Interviewer: Which surface does this minibinder cover?

Designer: A patch of strands and neighbouring loops on a peptidase inhibitor from Streptomyces. Every structure and outcome here is computed, and none is measured.

Interviewer: The target sequence is MPGNTQAAEARGQGCPTGHVCFYTGAFGSGDRCQSVEDDPDWYDGPVRCSWTEAKGVRSMRNEGSTPVAVHRQPDFAGPPVCVAPGTTVNASDRFRSHRWVDSC

The starting binder is MKKVKLRLIRKDGKYFLKVDGGEPMLLIIPSPSQLKVVLIEAAYDLMKMLGNEKKPPPAIKPVDGNNVIYEVEFEVN

Predicted complex (target, then binder):
Amino acid sequence: MPGNTQAAEARGQGCPTGHVCFYTGAFGSGDRCQSVEDDPDWYDGPVRCSWTEAKGVRSMRNEGSTPVAVHRQPDFAGPPVCVAPGTTVNASDRFRSHRWVDSC
Amino acid sequence: MKKVKLRLIRKDGKYFLKVDGGEPMLLIIPSPSQLKVVLIEAAYDLMKMLGNEKKPPPAIKPVDGNNVIYEVEFEVN
Repeated sequence: MPGNTQAAEARGQGCPTGHVCFYTGAFGSGDRCQSVEDDPDWYDGPVRCSWTEAKGVRSMRNEGSTPVAVHRQPDFAGPPVCVAPGTTVNASDRFRSHRWVDSC
Repeated sequence: MKKVKLRLIRKDGKYFLKVDGGEPMLLIIPSPSQLKVVLIEAAYDLMKMLGNEKKPPPAIKPVDGNNVIYEVEFEVN
């Protein structure tokens, strides 16, 4: 298999199929949160990750089939960061809501 | 002993991180003034991921290349 060793290292650790995942470190490293559904407020929604209120997100991995819009405010407010299917995006910011979209 | 290069690329108003010859990955930062800090943090995360977290933090080297702005290099086992 002509697997790209660098792509494998950057794939993000353990993000299940159909999920979007958020990480405390770049390149899918560190602690992980995951979600299959939209979440209008990470601080009190179904995304149950103790670190998201206290720490920033340094990478995101989309193992689903549509893009994910990730917002810095609750209720999908403000301009999103778009995470395309099958990709990892590095960041240095706090996010608070996300939703699956047809396009960003 | 192998060397790993982490490069910061600016293209079309966007920033990317690229590990060796891999695919560039989008980098979203709050402000361009934070590029070096975020690059060093990302380098350290990569070093931990590769089992090298005990090594000293690598230095950022400016690069006068096409779209590449900065480079960080470190060794792995």

How do they meet?

Designer: The binder's third strand makes backbone hydrogen bonds with target Asn90 and Ser92. Its sheet and helix surround target Phe27, a loop residue, and the helix forms salt bridges with target Arg58.

Interviewer: Take the binder edits Leu17→Phe and Ile28→Val.

Designer: Leu17 contacts target Phe27 and Asn90; Ile28 touches target Val81 and bonds to the backbone of Asn90 and Ser92. The pair is predicted to be advantageous and becomes the running best. Both keep their partners, except that Val28 loses the Ser92 bond. The contacts don't explain the gain, and neither edit can claim it alone.

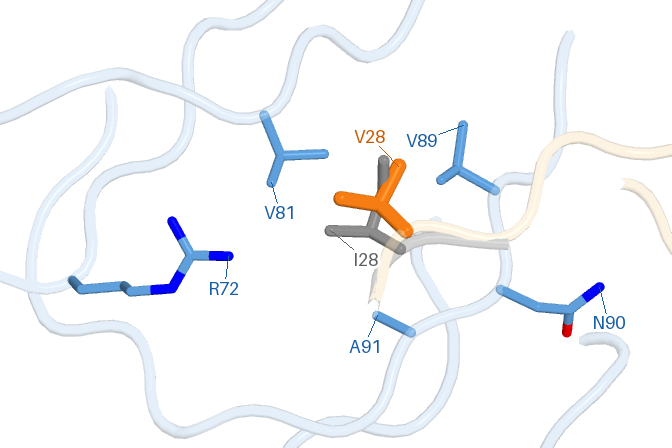
Ile28→Val near target Val81 and Asn90, with the old side chain gray, the new one orange and target residues blue. Dashes in these pictures mark polar contacts in a single prediction; the text goes by what most predictions agree on, which may be fewer bonds.

Interviewer: What about Ile29→Leu, Asp45→Glu and Leu46→Arg?

Designer: Ile29 grazes target Ser92, and Leu46 lies against target Phe27. Asp45 touches target Gly25, hydrogen-bonds to the Ala26 backbone and forms a salt bridge with Arg58. The variant is predicted to be severely damaging. No reliable binding arrangement emerges. Arginine may put charge in a greasy pocket, and glutamate may overreach aspartate's partners.

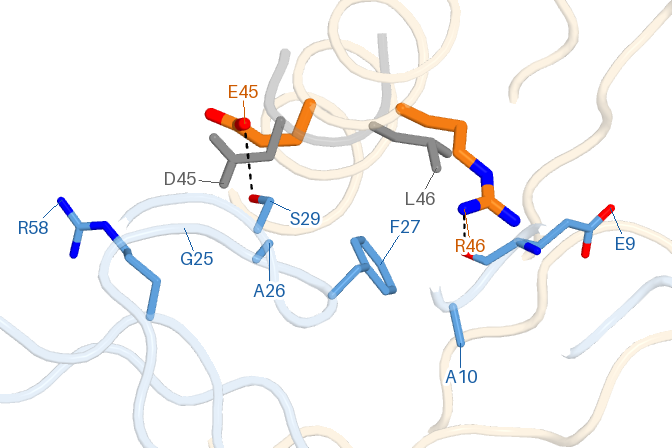
Asp45→Glu and Leu46→Arg beside target Ala26, Phe27 and Arg58.

Interviewer: And Lys3→Thr with Phe17→Leu?

Designer: Lys3 has no lasting target contact, while Phe17 meets target Phe27 and Asn90. Predicted binding is about unchanged, so the running best stays. Leu17 keeps both partners, and binder Met25 gains target Thr88. Either hydrophobic side chain seems to serve at 17.

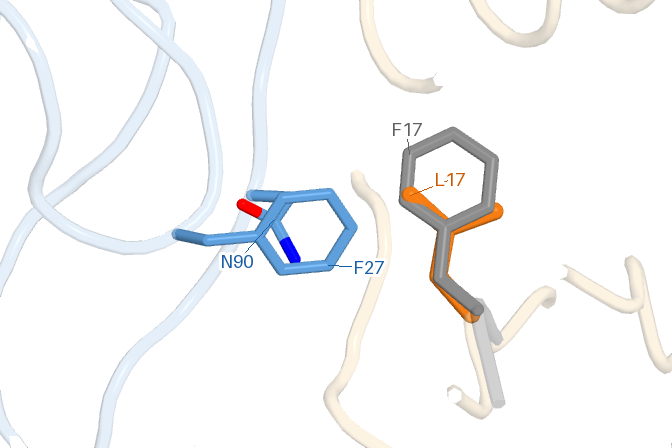
Phe17→Leu with target Phe27 and Asn90.

Interviewer: What happens with Glu23→Tyr and Leu26→Tyr?

Designer: Glu23 brushes target Gln6; Leu26 rests on target Val89 and makes a backbone bond with Asn90. These edits are predicted to weaken binding. Tyr23 has no steady partner, Tyr26 keeps leucine's contacts, and binder Val28 regains the Ser92 bond. That leaves the loss unexplained, though a ring may fit Val89 poorly.

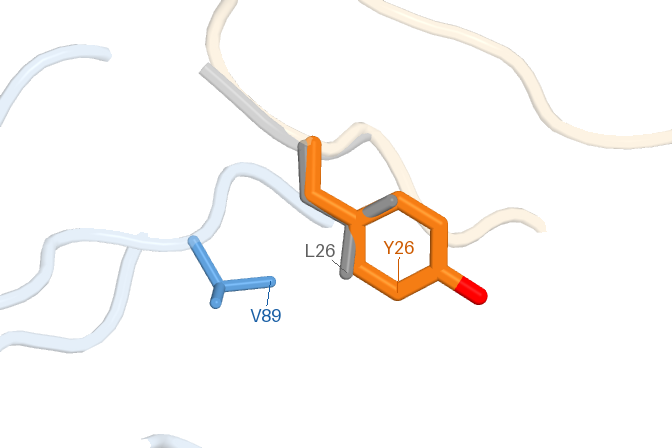
Leu26→Tyr beside target Val89.

Interviewer: How do Lys2→Arg, Met49→Ile and Lys55→Arg fare?

Designer: Only Met49 has regular partners, target Phe27 and Ser29. The set is predicted to be tolerated, without displacing the running best. Ile49 trades Phe27 for target Ala10, Arg2 skims target Gly3 and Asn4, and Arg55 stays free. Conservative edits at the rim probably cost little.

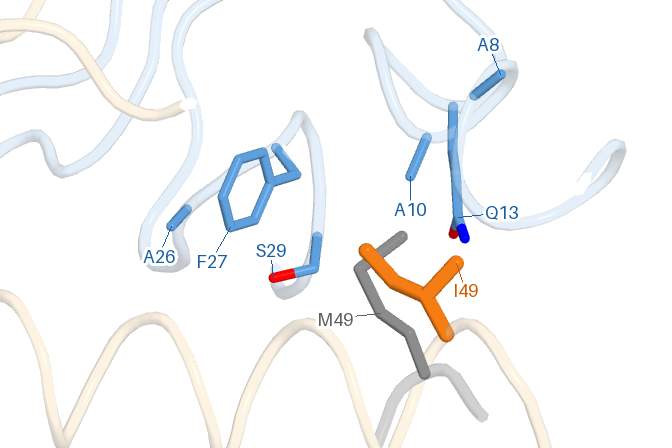
Met49→Ile near target Ala10, Phe27 and Ser29.

Interviewer: Consider Leu26→Gly with Leu46→Ile.

Designer: Leu26 covers target Val89 and pairs with Asn90, and Leu46 contacts target Phe27. The prediction is for much weaker binding. The binder finds no dependable placement. Glycine removes the packing side chain and may loosen the strand, while isoleucine branches close to the backbone and may suit the helix less well.

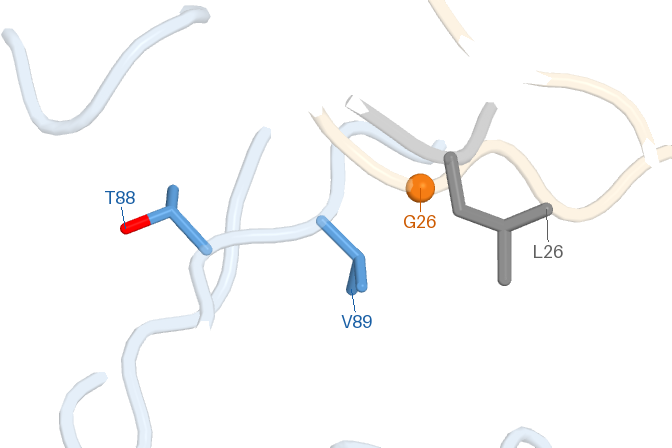
Leu26→Gly beside target Thr88 and Val89.

Interviewer: What of Lys3→Leu, Asp20→Ser and Ala42→Ser?

Designer: Ala42 sits against target Phe27; the others have no stable contact. These are predicted to be tolerated, and the running best stands. Ser42 keeps Phe27 and adds a hydrogen bond to target Arg58, while Leu3 and Ser20 remain unengaged. Serine is presumably small enough to fit, but its extra bond brings no evident gain.

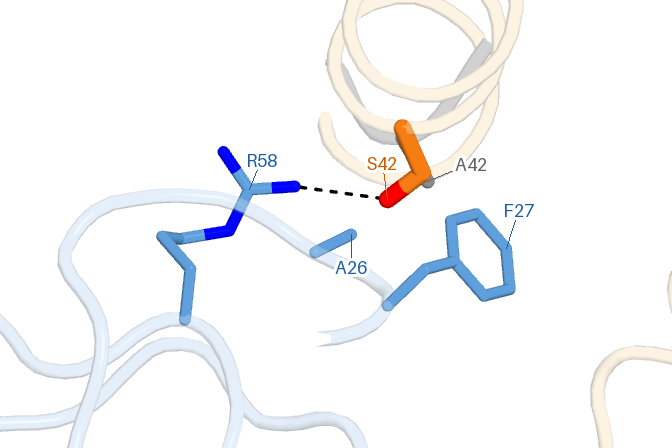
Ala42→Ser with target Ala26, Phe27 and Arg58.

Interviewer: Suppose we have Val19→Asn, Met25→Tyr and Val28→Asn.

Designer: Val19 touches target Glu9 and Phe27, Met25 touches Phe27, and Val28 meets target Val81 and the Asn90 backbone. Together the edits are predicted to weaken binding sharply. No trustworthy complex appears. The asparagines put polar groups where hydrophobic packing was and are poorer strand formers than valine, though tyrosine's bulk could also contribute.

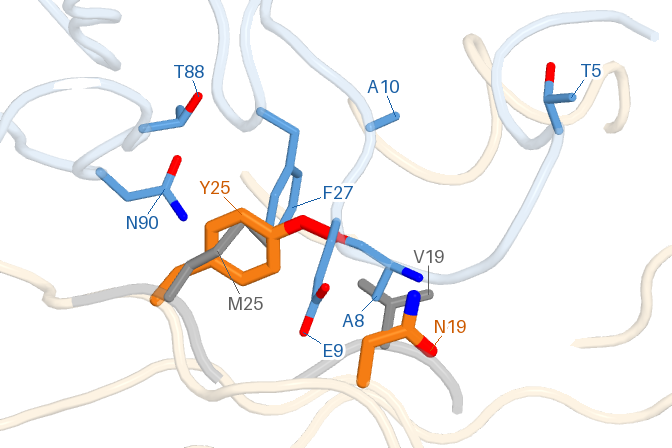
Met25→Tyr and Val19→Asn near target Glu9, Phe27 and Thr88.

Interviewer: And Lys2→Met with Lys3→Trp?

Designer: Neither lysine holds on to the target. The predicted effect is neutral, leaving the running best in place. The replacements find no steady partners either, so added hydrophobic bulk here appears to have nothing to pack against.

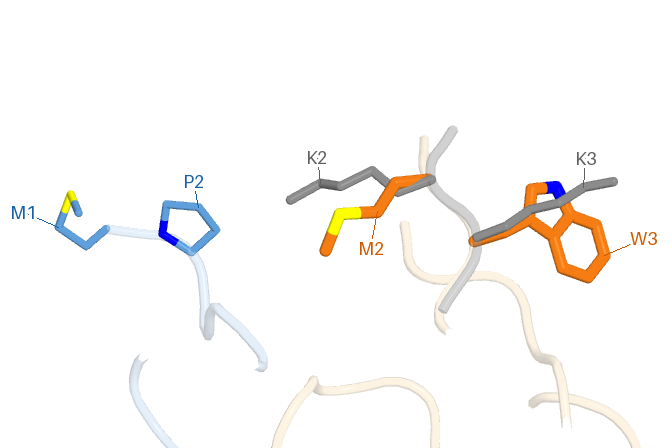
Lys2→Met and Lys3→Trp with target Met1 and Pro2.

Interviewer: Where do Phe17→Tyr and Asp45→Lys lead?

Designer: Phe17 contacts target Phe27 and Asn90, and Asp45 links the target's Ala26 backbone and Arg58. This pair is predicted to be highly damaging. Its position on the target becomes uncertain. Lysine would face Arg58 with a like charge and cannot accept the backbone hydrogen bond; tyrosine's hydroxyl may also be awkward to bury.

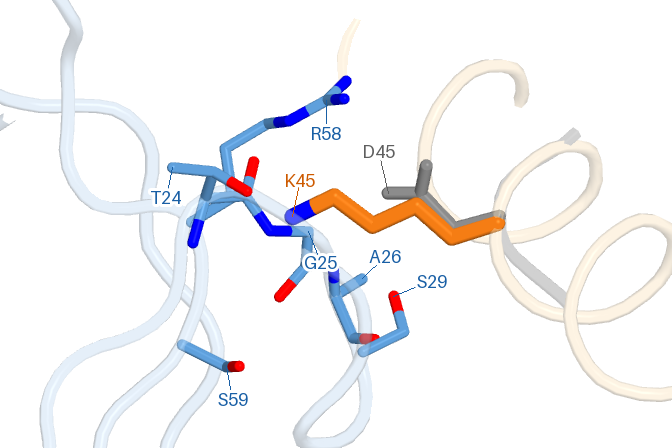
Asp45→Lys, laid onto the earlier design's pose, near target Gly25, Ala26 and Arg58.

Interviewer: How about Leu6→Lys, Glu23→Leu and Ala42→Val?

Designer: Leu6 and Ala42 both touch target Phe27, and Glu23 only grazes target Gln6. A large loss of binding is predicted. There is no convincing arrangement to inspect. Lysine may bring charge into the pocket, and valine may crowd a spot that accepts alanine or serine.

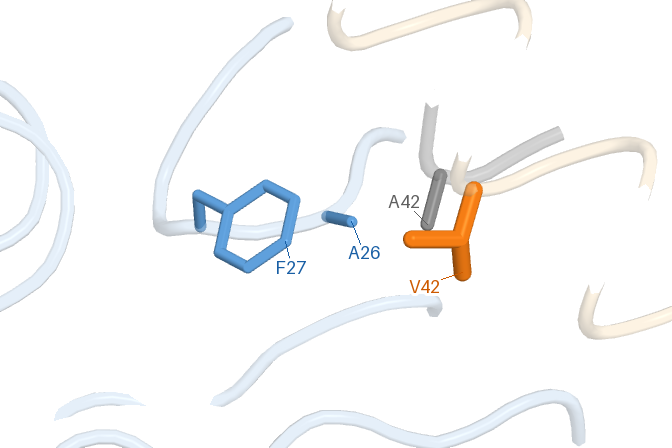
Ala42→Val, laid onto the earlier design's pose, beside target Ala26 and Phe27.

Interviewer: Take Leu26→Phe with Asp45→Tyr.

Designer: Leu26 lies on target Val89 and bonds with Asn90; Asp45 engages target Gly25, Ala26 and Arg58. The edits are predicted to weaken binding greatly. No well-defined complex results. Tyrosine cannot supply the salt bridge, and both rings may be too large for their sites.

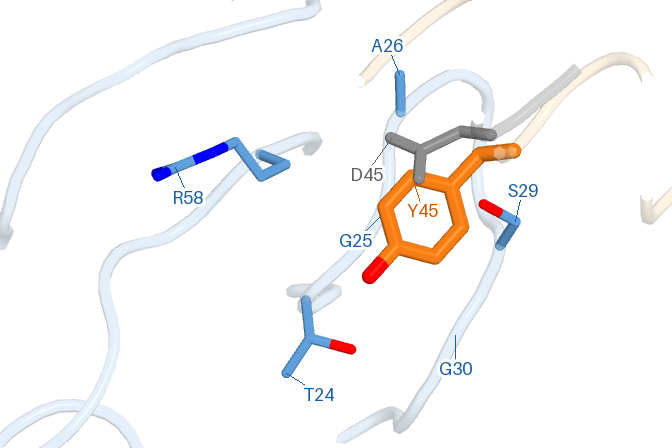
Asp45→Tyr near target Gly25, Ala26 and Arg58.

Interviewer: What about Lys2→Arg, Met49→Ile and Pro58→Leu?

Designer: Met49 contacts target Phe27 and Ser29, whereas binder Lys2 and Pro58 have no regular partners. This variant is predicted to strengthen binding, and all its edits carry forward as the running best. Ile49 keeps both contacts; Arg2 and Leu58 make none that last. The same edits at 2 and 49 were neutral alongside Lys55→Arg, which points toward Leu58, perhaps acting through the binder's own loop. The contacts offer no explanation.

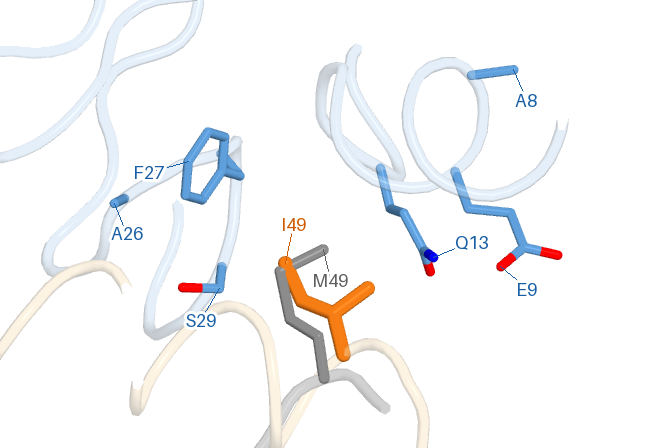
Met49→Ile beside target Phe27 and Ser29.

Interviewer: And Glu23→Arg with Leu27→His?

Designer: Glu23 now has no steady contact, and binder Leu27 leans on target Asn90. Predicted binding falls steeply. The binder has no reliable placement. A more polar histidine could disturb packing along the paired strand, but the arginine cannot be excluded as a cause.

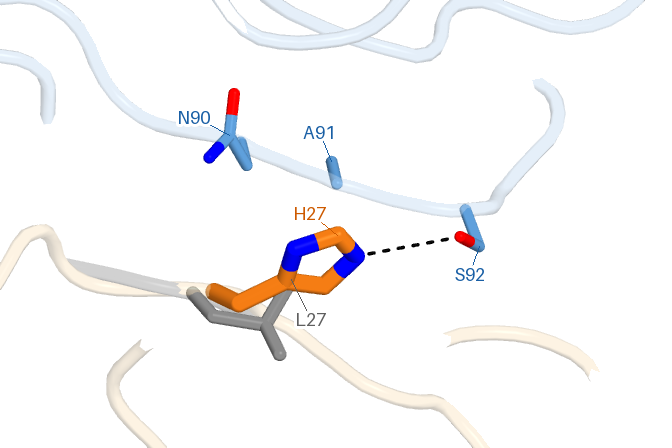
Leu27→His near target Asn90, Ala91 and Ser92.

Interviewer: What comes of Gly21→Lys, Met25→Glu and Asn66→Gly?

Designer: Gly21 brushes target Asn4, Met25 contacts target Phe27 and Thr88, and Asn66 is free. The set is predicted to be tolerated but isn't carried forward. Glu25 only skims target Phe27, Thr88 and Asn90, and the others have no lasting partners. Position 25 is probably exposed enough to accept a charge.

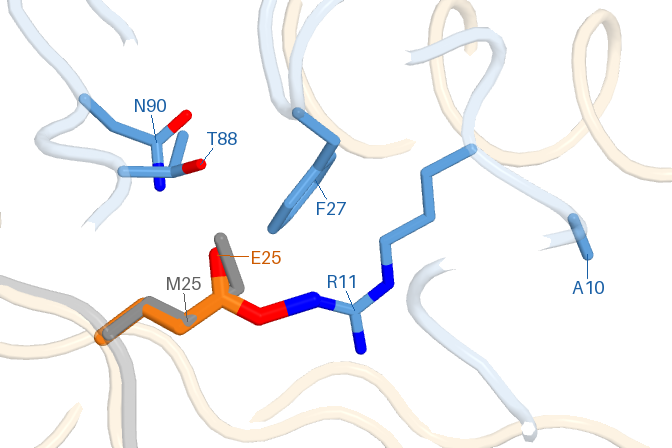
Met25→Glu with target Phe27, Thr88 and Asn90.

Interviewer: Consider Arg2→Gln and Leu26→Phe.

Designer: Arg2 has no stable contact; Leu26 meets target Val89 and the Asn90 backbone. The combination is predicted to be very damaging. Phe26 keeps those contacts and Gln2 makes none. Binder Val4, Val19 and Asp20 pick up target Asn4, but Ala42 loses target Phe27. Since position 2 accepts other edits, the ring is the likelier cause, perhaps by changing how the binder sits.

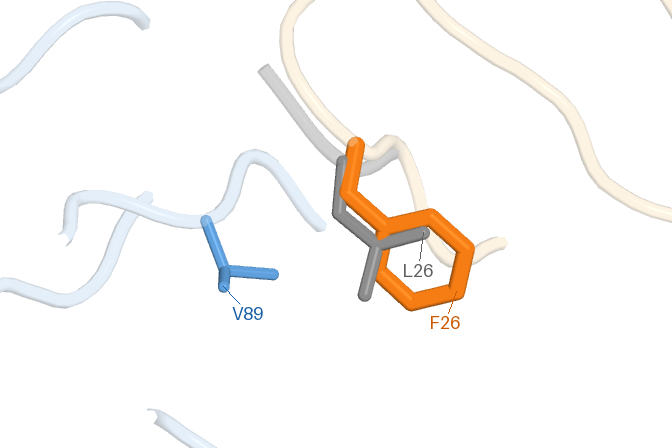
Leu26→Phe beside target Val89.

Interviewer: How do Leu6→Glu and Ile29→Met fare?

Designer: Leu6 contacts target Phe27, and Ile29 just reaches target Ser92. They are predicted to weaken binding. Glu6 still touches Phe27 and Met29 meets target Arg72, but binder Ala42 loses Phe27. A charge beside that ring is plausibly unfavorable, as with lysine at 6, though neither is isolated.

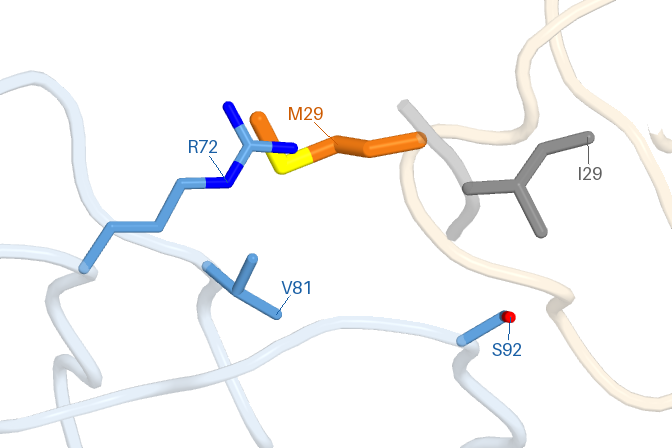
Ile29→Met near target Arg72, Val81 and Ser92.

Interviewer: What of Met1→Leu and Ile9→Leu?

Designer: Neither residue has a steady target contact. No appreciable change is predicted, so the running best remains. Both leucines also stay off the interface, which probably explains why they matter so little.

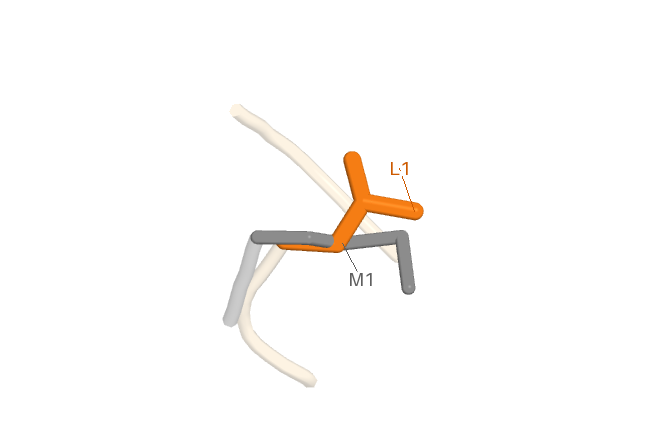
Met1→Leu, with no target residue close enough to be drawn.

Interviewer: And Asp20→Glu, Leu26→Met and Leu46→Tyr?

Designer: Asp20 is unengaged, Leu26 meets target Val89 and Asn90, and Leu46 touches target Phe27. This variant is predicted to weaken binding substantially. The replacements keep those contacts, but the binder shifts. Its Val28 gains target Ala91, while Phe17 loses Asn90, Val19 loses Phe27, and Glu41 loses its salt bridge to Arg58. Tyrosine may crowd the pocket, although methionine could share the blame.

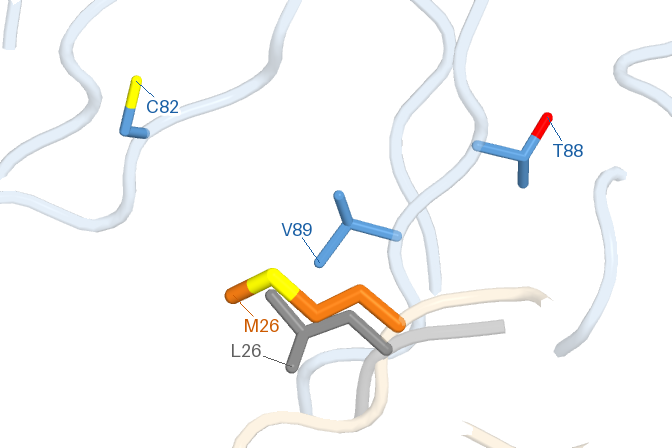
Leu26→Met near target Thr88 and Val89.

Interviewer: Which design comes out best overall?

Designer: The one carrying Lys2→Arg, Leu17→Phe, Ile28→Val, Met49→Ile and Pro58→Leu. It is predicted to bind better than the start, with a confidently modelled interface.

Its sequence is MRKVKLRLIRKDGKYFFKVDGGEPMLLVIPSPSQLKVVLIEAAYDLMKILGNEKKPPLAIKPVDGNNVIYEVEFEVN

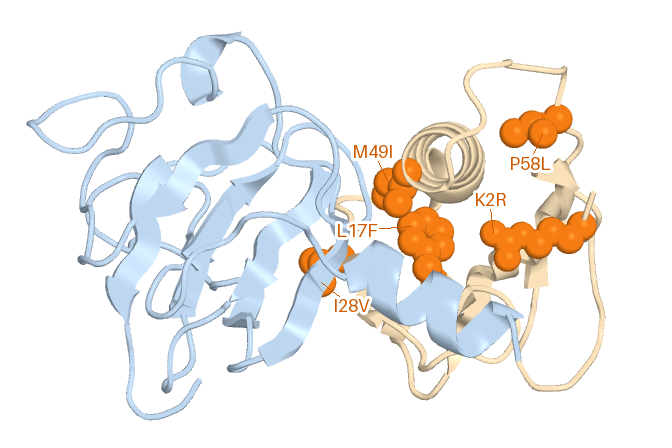
The whole final complex, with the target pale blue, the binder pale orange and side chains that differ from the start as orange spheres.

Interviewer: So what does this target want from a binder?

Designer: The predictions favor a snug hydrophobic pocket around target Phe27, built from binder Leu6, Phe or Leu at 17, Val19, Leu46 and Ile or Met at 49, with a small Ala or Ser at 42. They favor a strand bonded to the target's Asn90 backbone, with Leu26 on Val89, Leu27 on Asn90 and Val28 on Val81. On the helix, they favor acidic Glu41 and Asp45 facing target Arg58, with the short aspartate also reaching the Ala26 backbone. Binder positions 2, 3 and 25 look more permissive.

Most edits come in groups, so individual blame is uncertain. Still, the predictions argue against charge or extra bulk inside the pocket, polar replacements at 19, 27 and 28, and giving up Leu26 or Asp45.